User: The target is a PqqD family protein from Actinomycetes.

Target sequence: MPWDIEAKSPDDFVLDQIDLDGRVVWACVQQIADSRISPPETVDDVLDALEKAGLVESVAALRAG

Starting nanobody: QWQLVESGGGLVQAGGSLRLSCTASGFTVSDNKMGWYRQTAGNEREWVAAINRGGDIDYADSVKGRFTISRDNAKNTVYLQMNSLKPEDTAVYYCAAIPGYIPYYTGETRYWGQGTPVTVSS

Co-folded model of the target and the binder:
Amino acid sequence: MPWDIEAKSPDDFVLDQIDLDGRVVWACVQQIADSRISPPETVDDVLDALEKAGLVESVAALRAG
Amino acid sequence: QWQLVESGGGLVQAGGSLRLSCTASGFTVSDNKMGWYRQTAGNEREWVAAINRGGDIDYADSVKGRFTISRDNAKNTVYLQMNSLKPEDTAVYYCAAIPGYIPYYTGETRYWGQGTPVTVSS
């Protein structure tokens, strides 16, 4: 990197947000699920998609509660 | 307990119309994502129509332009108006609810009615 900026993975960034306020992240996941209507998706469908996209530790944290 | 009761199914000739109703108890239909599905023997349930909390609506391609989903919040009821019916619309029709808010992950949650059979004769 030409800059002195530490790169975070998307998973590390989202996990930091969960650690800061997991209820806000959980509300975002639920809003995403509500917006998915053709076909309609559950929260679990959204979490599966996020896990497949590489948010492995973040999804694990959200499922743990 | 969350319950969904479908009604309005029956026998109708091709080209005809039916209106299905799904009355909810234990929750408010407008607080949740509501949908209609259908199922033929030996097959998985097929999504037909849905309406989310914000009132956004969409349909499976096979029914677009012929079916209309709506809700009546005063009656806590979701409808499926089915027009220009075809023999291939023959199925058991199910109402479904996906909770709009749960405070923490509890696993997949989708609630189903018992179904109402629809037969479209040629």

Advisor: All structures and effects here come from a model's prediction of the interface, not from measurement.

User: What does R53L do in the binder's CDR2?

Advisor: R53L is predicted to impair binding severely. Arg53 rests against the target's Asp34 and hydrogen-bonds to it through its own backbone, whereas leucine only grazes it. Losing that backbone bond may account for the damage. The starting design remains the parent sequence.

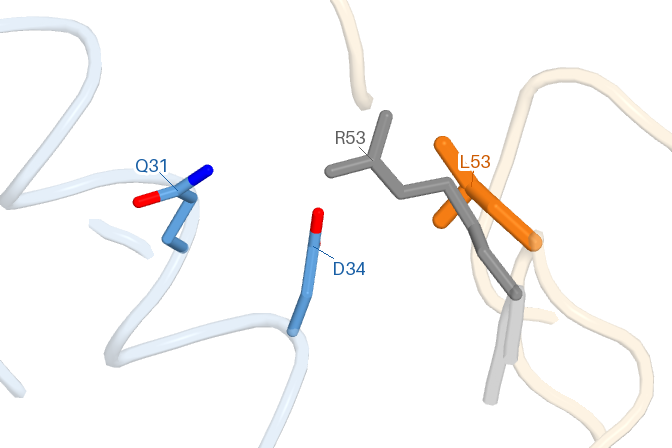
R53L beside target Gln31 and Asp34, with the old side chain gray, the new one orange and target residues blue. Here and below, any dashes link polar atoms that lie close in one sampled model; the text follows the consensus of the predictions, so the two can differ.

User: What about Y101S in CDR3?

Advisor: Y101S is predicted to improve binding, and it joins the parent sequence. Tyrosine and serine both make only faint contact with target Gln30. Elsewhere, binder Ile102 stops packing against target Trp26, and binder Arg110 loses its salt bridge to target Asp45, so the contacts do not explain the gain.

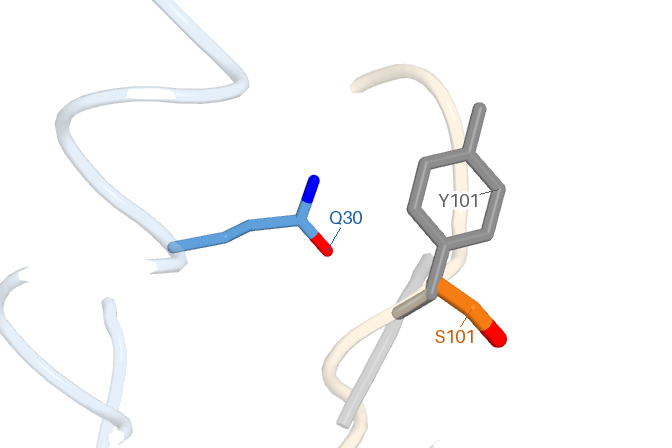
Y101S next to target Gln30.

User: And D58T/Y105F together?

Advisor: The pair is predicted to be very harmful and is dropped. In the parent sequence, binder Asp58 hydrogen-bonds to target Ser38, while binder Tyr105 lies against target Trp26, Val43, Asp44, Leu47 and Arg63 and hydrogen-bonds to Asp44. The variant cannot be placed reliably on the target, and this step cannot divide the blame between its edits.

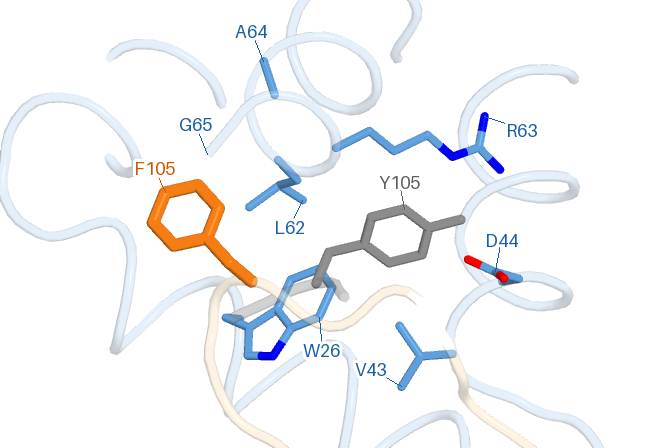
Y105F among target Trp26, Val43, Asp44 and Arg63.

User: How does Y104P fare?

Advisor: It is predicted to diminish binding sharply, so tyrosine stays. Tyr104 in CDR3 only brushes target Trp26, yet with proline no dependable binding arrangement emerges. Proline restricts the backbone and removes its amide hydrogen, which may distort the loop next to binder Tyr105.

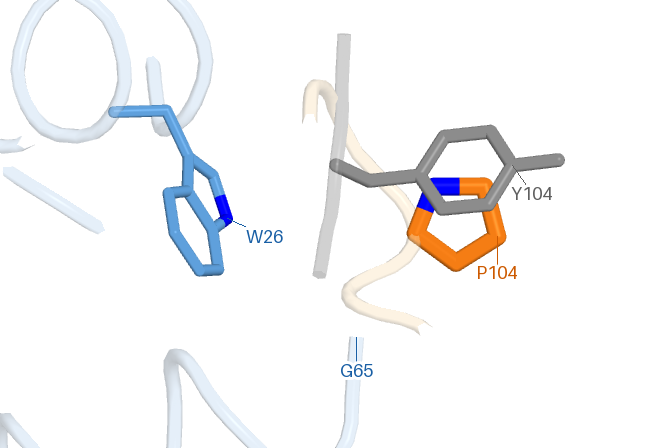
Y104P with target Trp26 and Gly65.

User: What happens with Y105F alone?

Advisor: Y105F is predicted to impair binding greatly and is not kept. Tyrosine spans the target patch around Trp26, Leu47 and Arg63 and hydrogen-bonds to Asp44, but phenylalanine holds no consistent contact. Binder Tyr104 instead settles against target Gly22, Trp26 and Gly65. Since only a hydroxyl is removed, its bond to Asp44 probably anchors the ring in that patch.

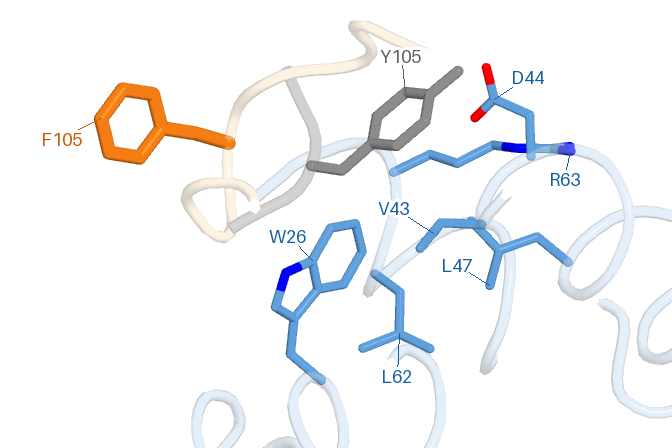
Y105F amid target Trp26, Asp44, Leu47 and Arg63.

User: What does T109S do, further along CDR3?

Advisor: T109S is predicted to be harmless, though without benefit, so the parent sequence stands. Threonine lies against target Thr42 and Asp44; serine still meets Thr42 and hydrogen-bonds to Asp44. The methyl group appears dispensable.

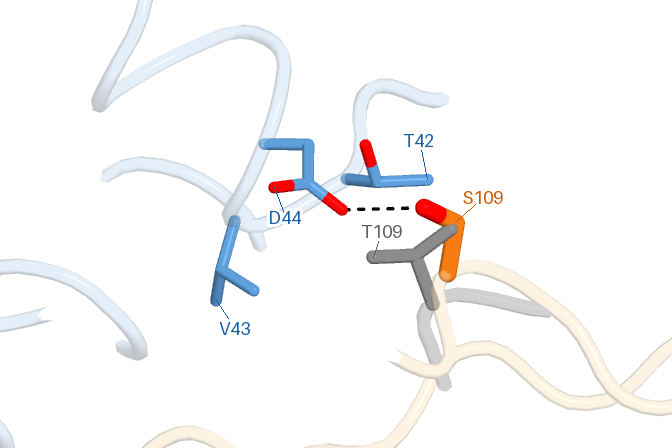
T109S near target Thr42, Val43 and Asp44.

User: And R53S/D58E in CDR2?

Advisor: This step is predicted to leave binding about the same and is not carried forward. In the current parent sequence, binder Arg53 hydrogen-bonds to target Gln31 and engages Asp34 through packing, a salt bridge and a backbone hydrogen bond. Serine keeps that backbone bond and adds another hydrogen bond to Asp34. Binder Glu58 loses aspartate's hydrogen bond to target Ser38 but leans on both Ile37 and Ser38. Neither original side chain seems essential, although the edits could offset each other.

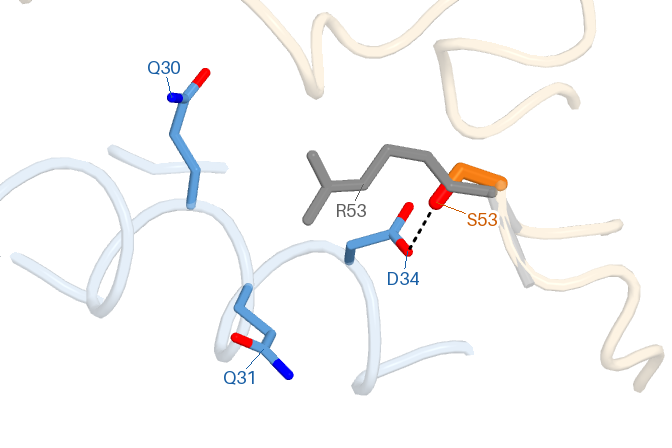
R53S facing target Gln30, Gln31 and Asp34.

User: What comes of A50F/R110L?

Advisor: A50F/R110L is predicted to be highly harmful and is discarded. Ala50 in CDR2 sits against target Pro40, and Arg110 in CDR3 against target Thr42, while the variant's placement is too uncertain to read contacts from. Phenylalanine may crowd Pro40, but its effect is not separated from leucine's.

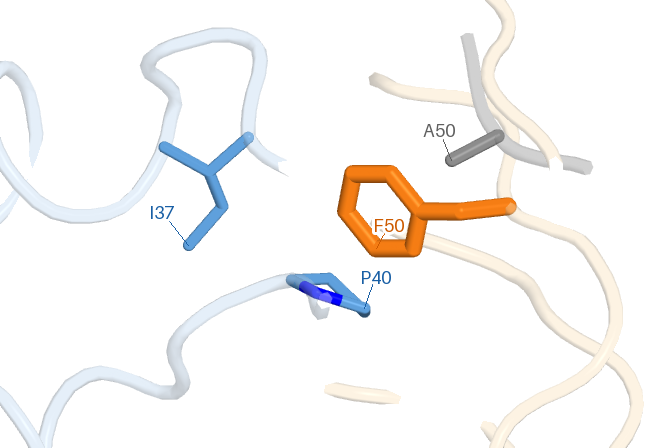
A50F beside target Ile37 and Pro40.

User: How about P103Y?

Advisor: P103Y is predicted to diminish binding, so proline stays. Pro103 in CDR3 skims target Trp26, and tyrosine reaches Arg23 and Trp26 just as lightly. These contacts explain little; proline may help shape the loop.

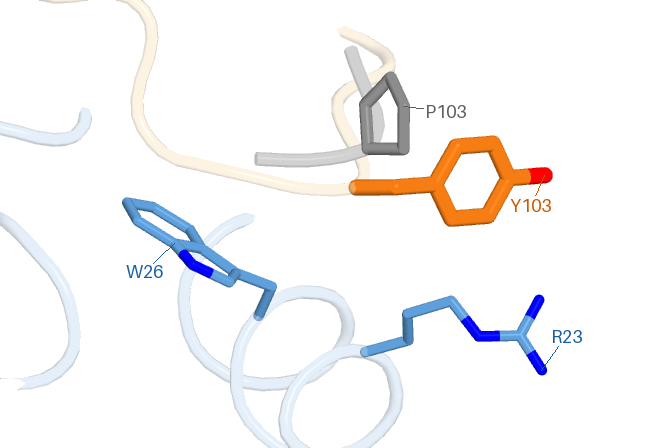
P103Y with target Arg23 and Trp26.

User: What does K33R do in CDR1?

Advisor: It is predicted to impair binding strongly, and lysine is retained. Binder Lys33 hydrogen-bonds to the target backbone at Ala33, Arg36 and Glu41. Arginine gains a salt bridge to target Asp34 but loses the Arg36 bond and the contact with Pro40, while binder Asn52 lets go of Asp34. Lysine's compact charged tip probably fits this cluster of carbonyls better than arginine's broad, flat one.

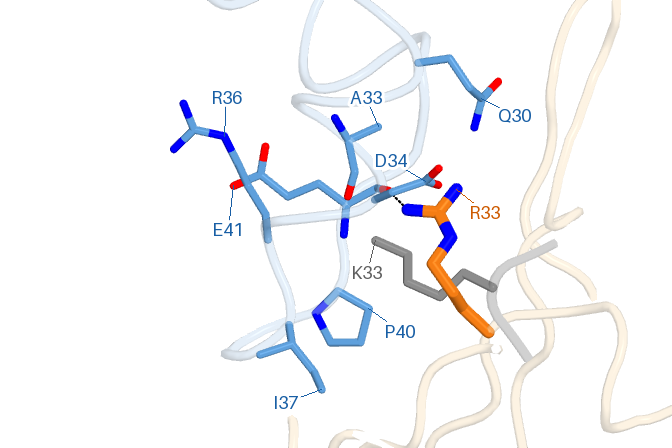
K33R among target Ala33, Asp34, Arg36, Pro40 and Glu41.

User: And R110Y?

Advisor: R110Y is predicted to be neutral, leaving the parent sequence as it is. Both side chains rest on target Thr42, although binder Lys33 and Ala50 lose some packing in the variant. This CDR3 position apparently does not need a positive charge.

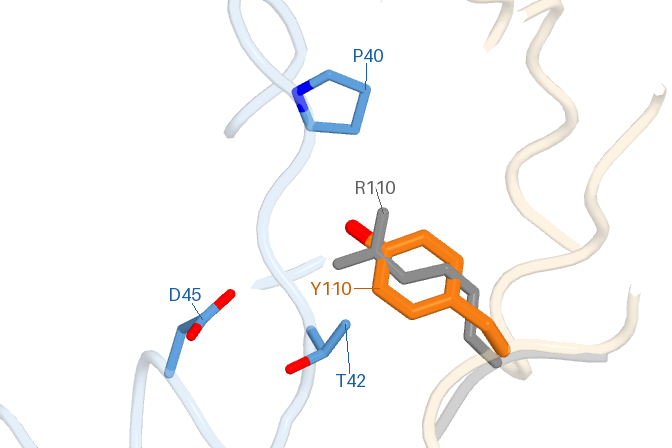
R110Y near target Pro40, Thr42 and Asp45.

User: What is the effect of G100P?

Advisor: G100P is predicted to be very harmful and is set aside. Gly100 in CDR3 is marginally in contact with target Gln30, and proline with Asp34. In CDR2, Asn52 loses its packing against target Asp34, and Arg53 loses its hydrogen bond to target Gln31 and its backbone bond to Asp34. Stiffening one loop may therefore shift how another meets the target.

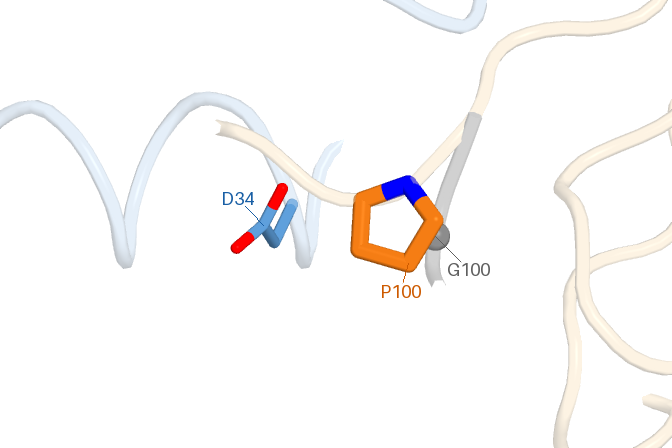
G100P near target Asp34, with the old binder laid onto the new pose.

User: What about D56V in CDR2?

Advisor: D56V is predicted to make little difference and is not adopted. Aspartate and valine both lie against target Ile37, and giving that hydrophobic residue a hydrophobic partner brings no evident advantage.

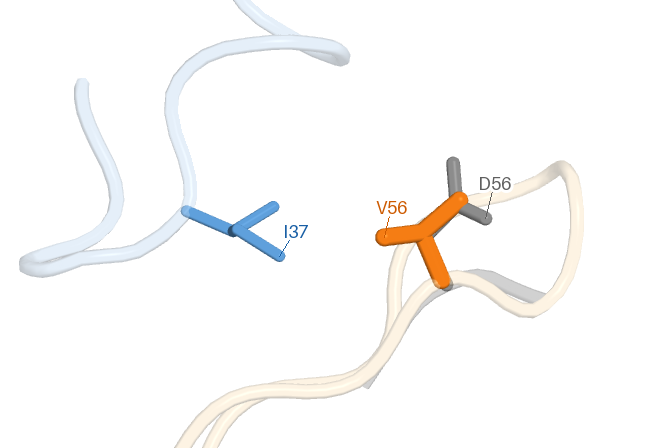
D56V beside target Ile37.

User: How does Y104F/Y105M turn out?

Advisor: Together they are predicted to diminish binding greatly, so both tyrosines stay. Binder Phe104 presses against target Gly22, Arg23 and Trp26, where Tyr104 hardly reaches Trp26. Binder Met105, however, trades tyrosine's broad packing and its bond to target Asp44 for a glancing touch of Trp26. Given the result for Y105F alone, that loss is the likelier cause, though neither edit is isolated here.

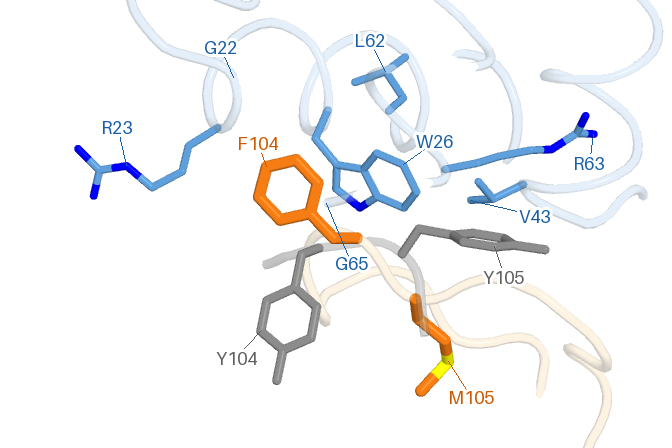
Y104F/Y105M with target Gly22, Arg23, Trp26 and Arg63.

User: And R53I/I98D?

Advisor: R53I/I98D is predicted to boost binding, and both edits enter the parent sequence. Binder Ile53 keeps the packing and backbone bond to target Asp34, while giving up the salt bridge and the bond to target Gln31. In CDR3, Ile98 rests on target Pro40 and Thr42, whereas Asp98 only skirts them and Glu41. Binder Asp58 gains contact with target Ile37 as binder Asp56 loses it, and binder Ala50 leaves Pro40. These changes do not clearly explain the gain, and neither edit can take the credit alone.

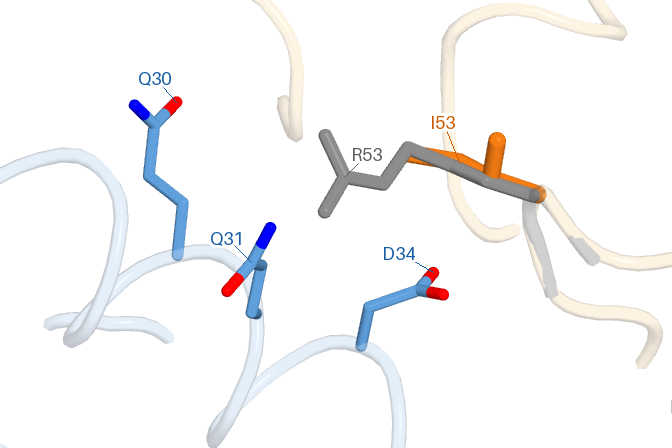
R53I facing target Gln30, Gln31 and Asp34.

User: What does P103D/Y105F do?

Advisor: This step is predicted to impair binding severely and is rejected. In the parent sequence, binder Pro103 scarcely meets target Trp26, while binder Tyr105 fills its patch and bonds to target Asp44. The variant has no trustworthy placement. That agrees with Y105F alone and leaves the effect of P103D unknown.

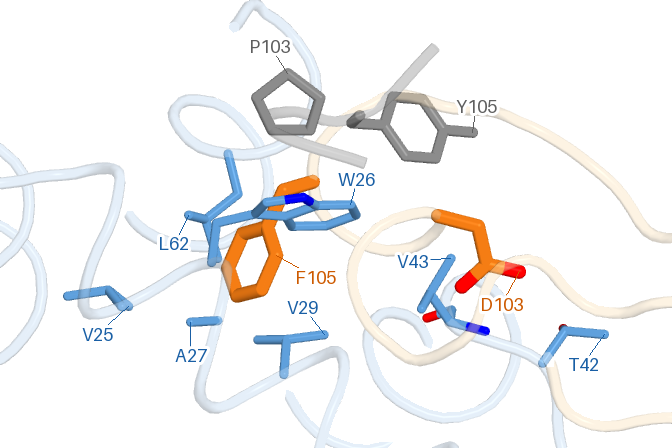
P103D/Y105F laid onto the earlier design's pose, near target Trp26, Thr42, Val43 and Leu62.

User: Which design is best overall?

Advisor: The one carrying R53I/I98D/Y101S, a combination predicted to improve binding greatly over the start, with a confidently modelled interface.

Final sequence: QWQLVESGGGLVQAGGSLRLSCTASGFTVSDNKMGWYRQTAGNEREWVAAINIGGDIDYADSVKGRFTISRDNAKNTVYLQMNSLKPEDTAVYYCAADPGSIPYYTGETRYWGQGTPVTVSS

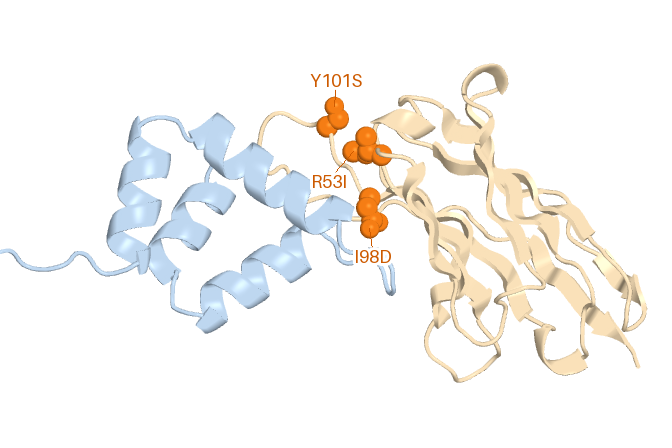
The whole final complex, with the target pale blue, the binder pale orange and side chains that differ from the start as orange spheres.

User: What does this target want from a binder?

Advisor: The predictions favor two anchors on the binder: lysine at 33, bonding to the target backbone at Ala33, Arg36 and Glu41, and tyrosine at 105, lying against target Trp26, Leu47 and Arg63 while bonding to Asp44. Around them, binder Trp47 covers target Ile37 through Pro40, binder Asn52 and Asp58 hold target Asp34 and Ser38 respectively, and the backbone of binder Ser101 and Ile102 bonds to the target helix bearing Trp26 and Gln30.

Serine is favored over tyrosine at binder position 101. At 53, the backbone bond to target Asp34 seems to matter more than charge: serine and isoleucine keep it, each alongside another edit, while leucine loses it. Positions 56, 109 and 110 tolerate valine, serine and tyrosine respectively.

The predictions disfavor even conservative replacements of the two anchors, proline at binder positions 100 or 104, and tyrosine in place of Pro103. Bulk at position 50 is also suspect, though that rests only on a paired edit.